The target is a bacterial protein carrying a HicB-like antitoxin domain, from a family of proteins that keep a partner toxin in check. The site lies along a helix with a hydrophobic middle and acidic residues on either side, and extends onto the neighboring strands and a loop.

Target sequence: MGDSVIADLVTNHRLKYSRLLVEIFMKAELTAIIERATEGGYWAICPEISGANGQGETIEEAKENLELAIQLIIEDRMADIRRGITEDAIEETILIP

The binder was a 125-residue nanobody, numbered here sequentially along its chain rather than by an antibody convention.

Starting sequence: QVQLVESGGGSVQAGGSLRLSCAASGRTSSLPVTAWFRQAPGKERENVAVILLGGGFTYYAESVKGRFTISRDNAKNTVYLQMNSLKPEDTAVYYCAARNPSGGSLLRESGYAYWGQGTQVTVSS

Modelled complex:
């Protein structure tokens, strides 16, 4: 029994037949550089995502806040792009080895 | 359990300003993500602004950029929406919302689990 998501095949012109054929394990890894802040606590940045940062009293909090910042940056970019594309545009997923 | 209460709505003439408040209460009132949404009559609820607790990152819908400012007072567990240069098309019920603990989209209604009852903003020409 494969891990198929048949319902996704009808929602939006993405890989609709391909999702039935492919279940893969993928990892998307980004870098967090974490330093102790001068005023106390921790400061995290992601060199792959310009402008992303997070702060927290613990390393874990700083990382979690960095993750939220990255998500917001990406969602903001996607919202801006989607305002500018045509209705017949094709959105595909790629994997970065 | 988190409860959100909006206040500060009302009626103003076009060009005016209002400041909305969203007070959070409950066990621990710190919320990592808080957003404002609005719903005009006959329309779907739409995102207006988002603020992240850590780092202070914000997002604004294109229709409100430069006019609205979202901000936070952590000591009061309160998020604000300063609305300047108001237009009749800003007329709507405004809701504050806090993110699903399990995650989800930061810009879509489906990513939010806790909602206030809403406060009406009416802008007349």

At the outset, the nanobody's CDR1 touched the target's Leu68, CDR2 lay across Ala69, Leu72 and the loop at Gly51, and CDR3 hydrogen-bonded to Gln71 and Glu75. Every structure and binding outcome here was computed, not measured in an experiment. A script chose the swaps, making each design from the incumbent, the best sequence up to that point.

The first design was P32K, in CDR1, where the proline only grazed the target's Leu68. The sequence containing P32K was predicted to bind more tightly, and it became the incumbent. Lys32 rested against Leu68 and formed a salt bridge with the target's Glu61. Lysine probably suited this spot because its hydrocarbon stem can cover a leucine while its charged tip reaches the acidic end of the helix.

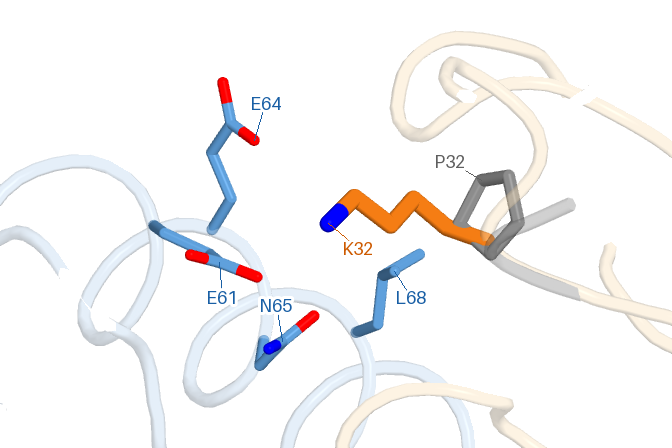
P32K with the old side chain in gray, the new one in orange, and the target's Glu61, Glu64, Asn65 and Leu68 in blue. In every panel, a dashed line is a polar contact in that particular model; some don't hold up in repeat predictions, and the text doesn't count them.

L106Q changed a CDR3 leucine that lay against the target's Gln71 and Leu72 and hydrogen-bonded to Glu75 through its backbone. The variant, modelled with the target, was seemingly a weaker binder and was dropped. Gln106 kept the bond to Glu75, touched Leu68 and Leu72, and added a hydrogen bond to the backbone of Leu68, while contacts in CDR2 shifted. The new bond apparently did not repay the cost of putting a polar amide on a hydrophobic patch.

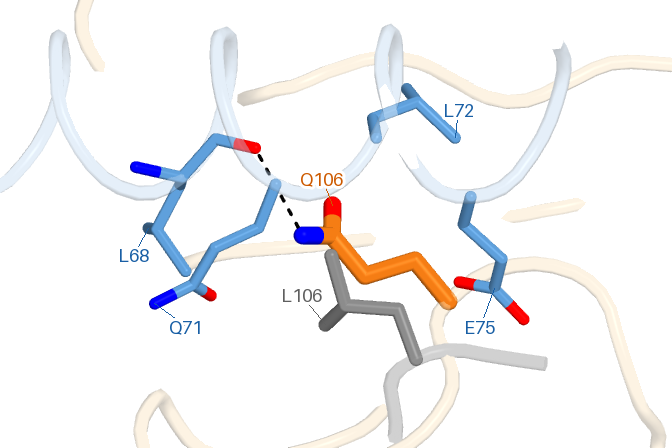
L106Q beside the target's Leu68, Gln71, Leu72 and Glu75.

F57N/Y59S replaced two aromatic residues in CDR2. Phe57 had covered the target's Gly51, Ala52, Asn53 and Ala69, and Tyr59 had leaned on Leu72 and Asp76. The pair was expected to improve binding and was carried forward. Asn57 hydrogen-bonded to the target backbone at Gly51 and Asn53 while still touching Ala69, and Ser59 kept the tyrosine's partners. The nanobody's Lys65 also gained a salt bridge with Asp80. An amide can satisfy exposed backbone groups as a phenyl ring cannot, but neither swap was tested alone, so the credit belongs to the pair.

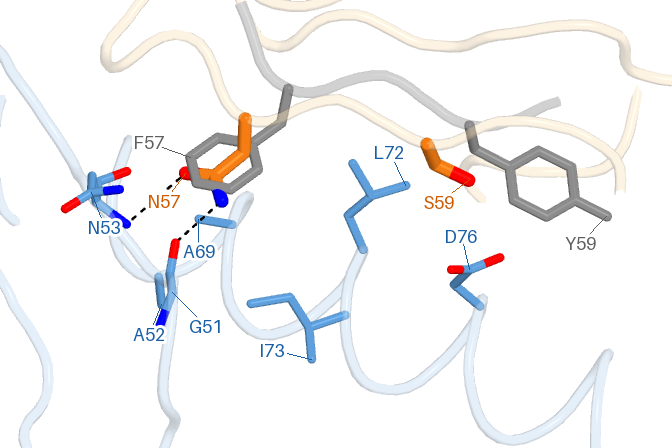
F57N/Y59S with the target's Gly51, Ala52, Asn53, Ala69, Leu72, Ile73 and Asp76.

G54S/S59E also fell within CDR2. The nanobody's Gly54 had brushed the target's Asn53, Gly54, Gln55 and Asn65, while Ser59 sat against Leu72 and Asp76. Placed in the incumbent, these swaps shifted predicted binding sharply for the worse. The model could not place the variant reliably, leaving no new contacts to read. Glutamate might have been repelled by Asp76, or serine might have crowded a turn that needed glycine.

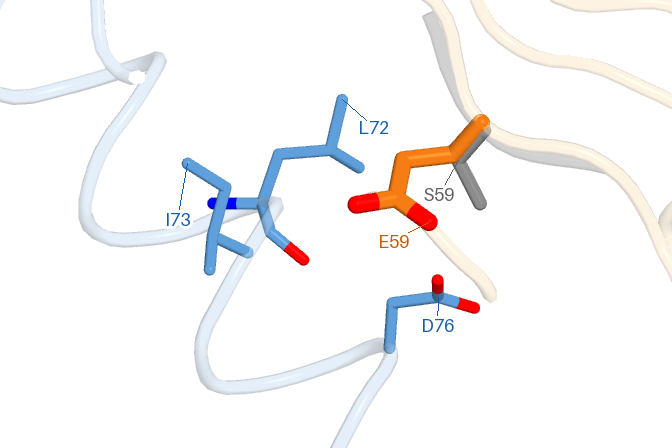
S59E, laid onto the incumbent's pose, near the target's Leu72, Ile73 and Asp76.

V50A/S59G trimmed two CDR2 side chains that touched the target's Leu72, with Ser59 also reaching Asp76. This sequence was predicted to bind far more loosely and was set aside. Here too, no trustworthy complex emerged. Together the swaps may have stripped too much cover from Leu72 or loosened CDR2 itself.

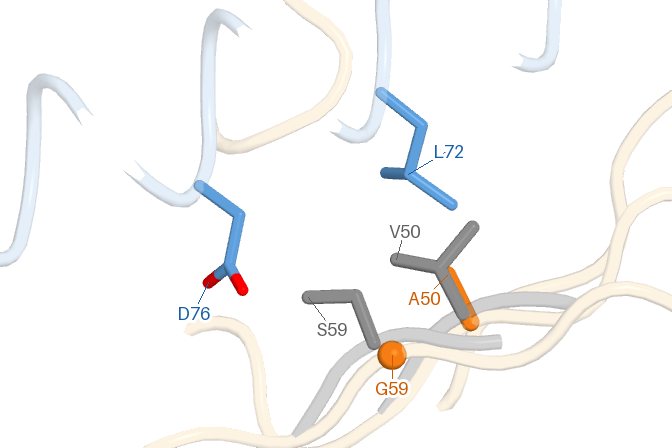
V50A/S59G, superimposed on the incumbent's pose, with the target's Leu72 and Asp76.

G56L added a side chain at a CDR2 position that had no consistent contact with the target. In the modelled complex it looked like a stronger binder, and it took over as incumbent. Leu56 settled against the target's Trp43 and Asn53, and its backbone hydrogen-bonded to Asn53. The nanobody's Asn57 gained a further bond to Asn53, and Pro101 met Glu64. The leucine likely helped by burying hydrophobic surface on the tryptophan, extending the interface across the strands.

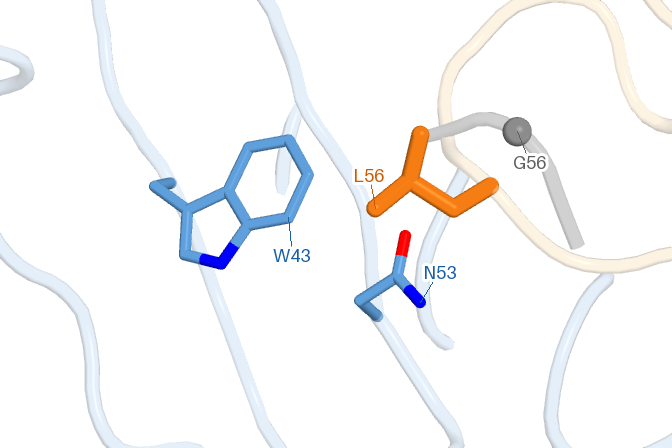
G56L next to the target's Trp43 and Asn53.

S105D replaced a CDR3 serine that hydrogen-bonded to the target's Glu75. It was expected to leave binding about as it was, so the incumbent stayed. Asp105 lost that bond and put a negative charge near the glutamate. The contacts do not explain why this went unpunished, though the backbone bonds from the nanobody's Leu106 and Leu107 may have been enough to hold Glu75.

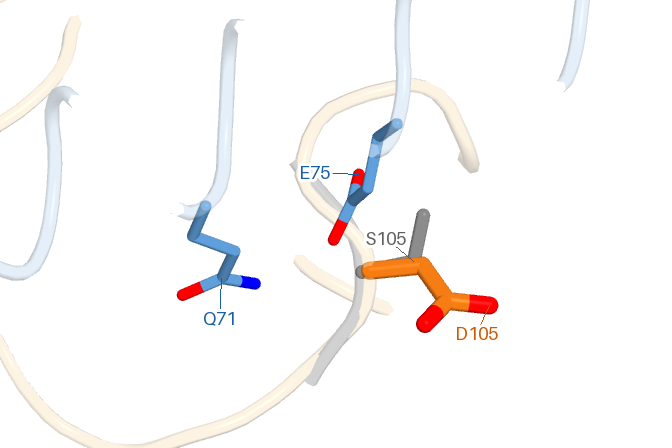
S105D near the target's Gln71 and Glu75.

G55L altered a CDR2 glycine that made only glancing contact with the target's Asn53. In the incumbent, the swap moved predicted binding in a strongly unfavorable direction. Leu55 pressed against the target's Trp43, Asn53, Gly54 and Gln55, but its neighbors paid for it. Leu56 lost Trp43 and its backbone bond to Asn53, and the nanobody's Gly54 lost a backbone-to-backbone hydrogen bond with Gln55. The added side chain seems to have pushed the turn out of register with the target's strand.

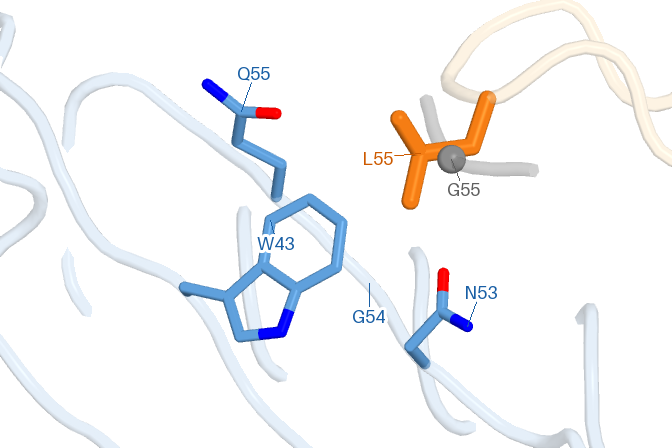
G55L against the target's Trp43, Asn53, Gly54 and Gln55.

G54N/N57Y changed both sides of that turn. The nanobody's Gly54 had paired with the backbone of the target's Gln55, and Asn57 had bonded to Gly51 and Asn53 and touched Ala69. The sequence containing both was predicted to bind much more loosely and was discarded. Tyr57 retained the hydrogen bonds and reached Ala52 and Ile73, but Asn54 found no stable partner and Leu56 came away from Trp43 and Asn53. Either swap could have disturbed the turn.

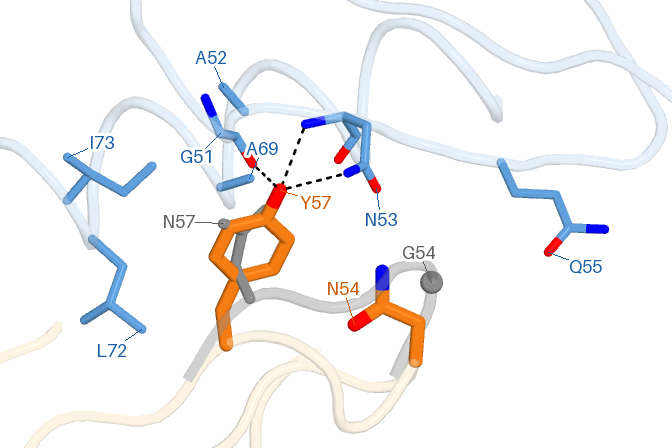
G54N/N57Y among the target's Gly51, Ala52, Asn53, Gln55, Ala69, Leu72 and Ile73.

L52I reshaped a CDR2 side chain that rested on the target's Leu68, Ala69 and Leu72. Modelled with the target, the variant appeared to bind more strongly and became the incumbent. Ile52 kept Leu68 and Leu72 but no longer touched Ala69, so the contacts alone do not account for the gain. Isoleucine branches closer to the backbone, which might have steadied the strand or fitted the leucines more neatly.

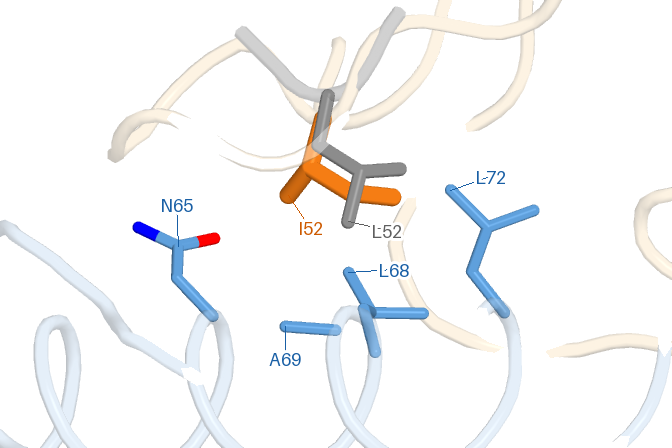
L52I with the target's Asn65, Leu68, Ala69 and Leu72.

R99M removed the charge from a CDR3 residue that, in the incumbent, just skimmed the target's Leu68. It was expected to make little difference to binding and was not kept. Met99 made firmer contact with Leu68, while the nanobody's Lys32 lost its salt bridge with Glu61 and Pro101 left Glu64. The gain and the losses may have cancelled.

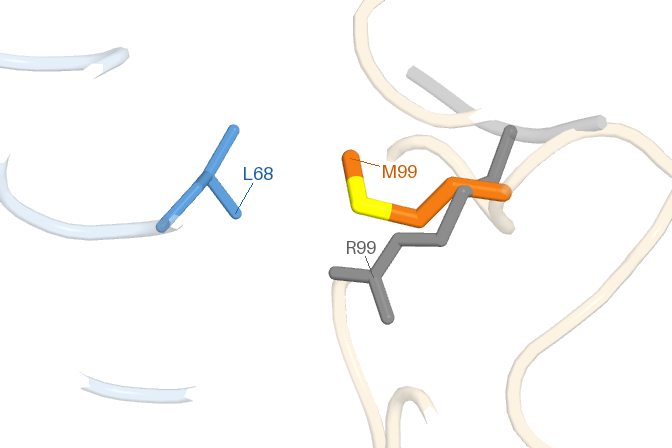
R99M beside the target's Leu68.

N57Y then came on its own, replacing the asparagine that hydrogen-bonded to the target's Gly51 and Asn53 and touched Ala69. Introduced into the incumbent, it shifted computed binding heavily downward. This time Tyr57 lay against Leu72 and Ile73 without those bonds, and the nanobody's Lys32, Ser59 and Glu62 each lost contact with a helix residue. Since the earlier tyrosine design kept the bonds and also fared badly, the ring's bulk was a likelier common cause than lost bonding.

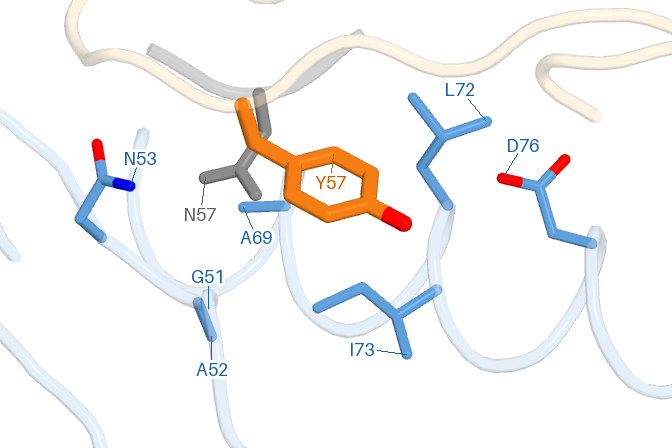
N57Y with the target's Gly51, Ala52, Asn53, Ala69, Leu72, Ile73 and Asp76.

G55Q put a polar side chain on the turn glycine that lightly touched the target's Trp43, Asn53 and Gln55. The resulting sequence was predicted to hold the target far more loosely and was rejected. The new glutamine hydrogen-bonded to the target backbone at Asn53 and Gln55 and touched Asn65. Yet the nanobody's Gly54 and Leu56 lost their backbone bonds, and Leu56 left Trp43, just as with G55L. The same damage from polar and hydrophobic side chains suggested that this position needed glycine's small size or flexibility.

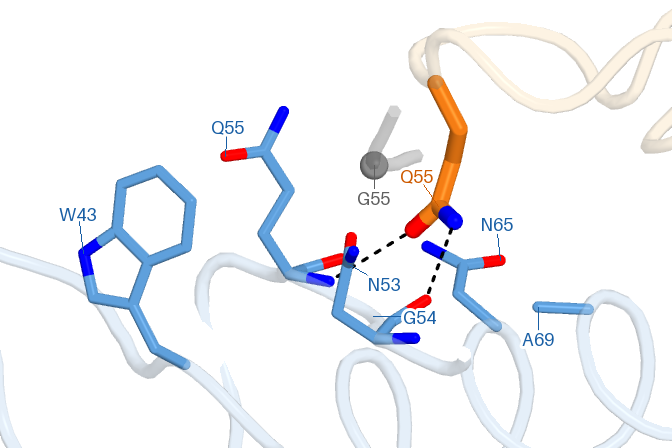
G55Q near the target's Trp43, Asn53, Gly54, Gln55, Asn65 and Ala69.

G54T/L56F enlarged the nanobody's Gly54, which had bonded to the backbone of the target's Gln55, and Leu56, which had engaged Trp43 and Asn53. The modelled variant was seemingly a much weaker binder, and the incumbent stood. Thr54 touched Gln55 without the backbone bond, and Phe56 only grazed Asn53. The turn probably could not seat these residues together, although their separate effects are unknown.

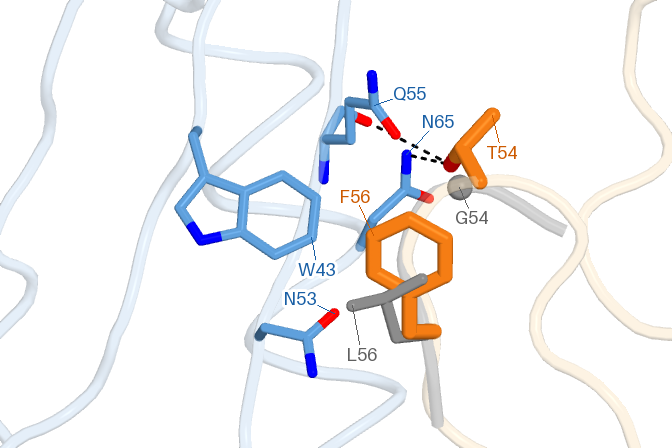
G54T/L56F with the target's Trp43, Asn53, Gln55 and Asn65.

N57H exchanged the amide that bonded to the target's Gly51 and Asn53, next to Ala69, for a small polar ring. It was expected to weaken binding greatly and was not adopted. His57 preserved the bonds to the target backbone but lost the additional one to Asn53, and the nanobody's Gly54 and Leu56 lost their backbone bonds. As with tyrosine, a ring here seemed too large to leave the surrounding contacts intact.

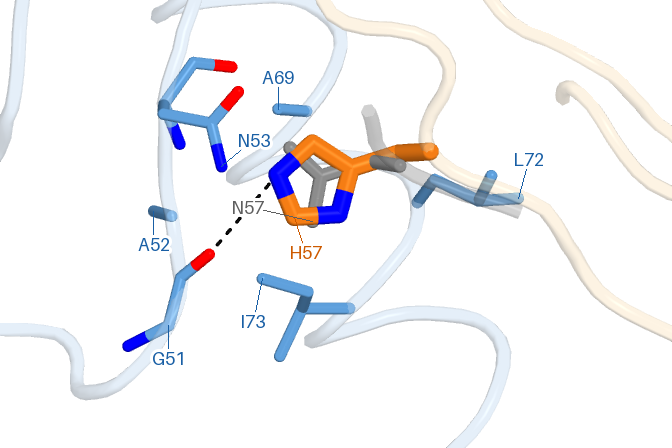
N57H with the target's Gly51, Ala52, Asn53, Ala69, Leu72 and Ile73.

K32Y replaced the CDR1 lysine, which by then formed salt bridges with the target's Glu61 and Glu64 and lay against Leu68. In the incumbent, it shifted predicted binding steeply for the worse. Tyr32 touched Glu64, Asn65 and Leu68, and the nanobody's Pro101 lost Glu64. The ring supplied contact but no positive charge, which was probably what this acidic patch favored.

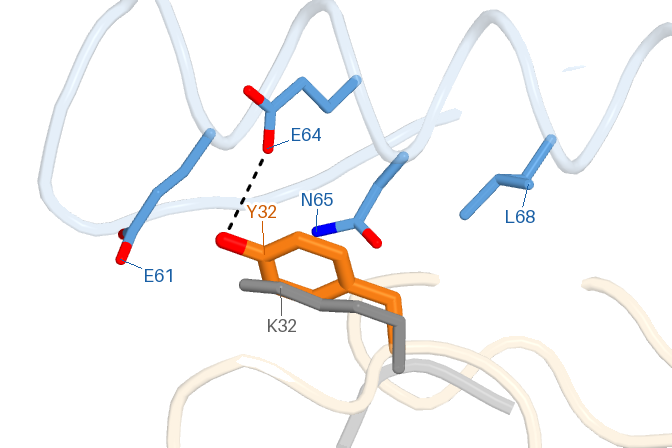
K32Y beside the target's Glu61, Glu64, Asn65 and Leu68.

The best design overall carried P32K/L52I/G56L/F57N/Y59S. It was predicted to bind far better than the starting nanobody, with a confidently modelled interface.

Final sequence: QVQLVESGGGSVQAGGSLRLSCAASGRTSSLKVTAWFRQAPGKERENVAVIILGGLNTSYAESVKGRFTISRDNAKNTVYLQMNSLKPEDTAVYYCAARNPSGGSLLRESGYAYWGQGTQVTVSS

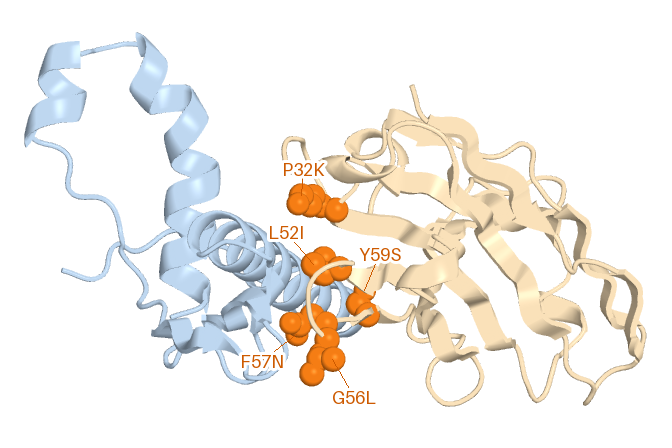
The final complex, with the target in pale blue, the nanobody in pale orange and the side chains that differ from the start as orange spheres.

Taken together, the predictions favor a binder that covers the target's Leu68 and Leu72 with aliphatic side chains, here Val33, Val50, Ile52 and Leu106, and offers lysine at position 32 to the target's Glu61 and Glu64. They favor a CDR2 turn fitted closely to the target's strands, with glycine at 54 and 55, leucine at 56 against Trp43, and a compact asparagine at 57 bonding to Gly51 and Asn53. Serine served at 59, and the CDR3 backbone held the target's Gln71 and Glu75, while positions 99 and 105 each tolerated a swap.

The predictions argue against added bulk at the binder's position 55, rings at 57, glutamine at 106 and giving up the charge at 32. Replacing the nanobody's Gly54, or putting glutamate or glycine at 59, also looked risky, though those swaps were only tried alongside others. Around the CDR2 turn, new contacts did not make up for losing the backbone hydrogen bonds to the target's strand.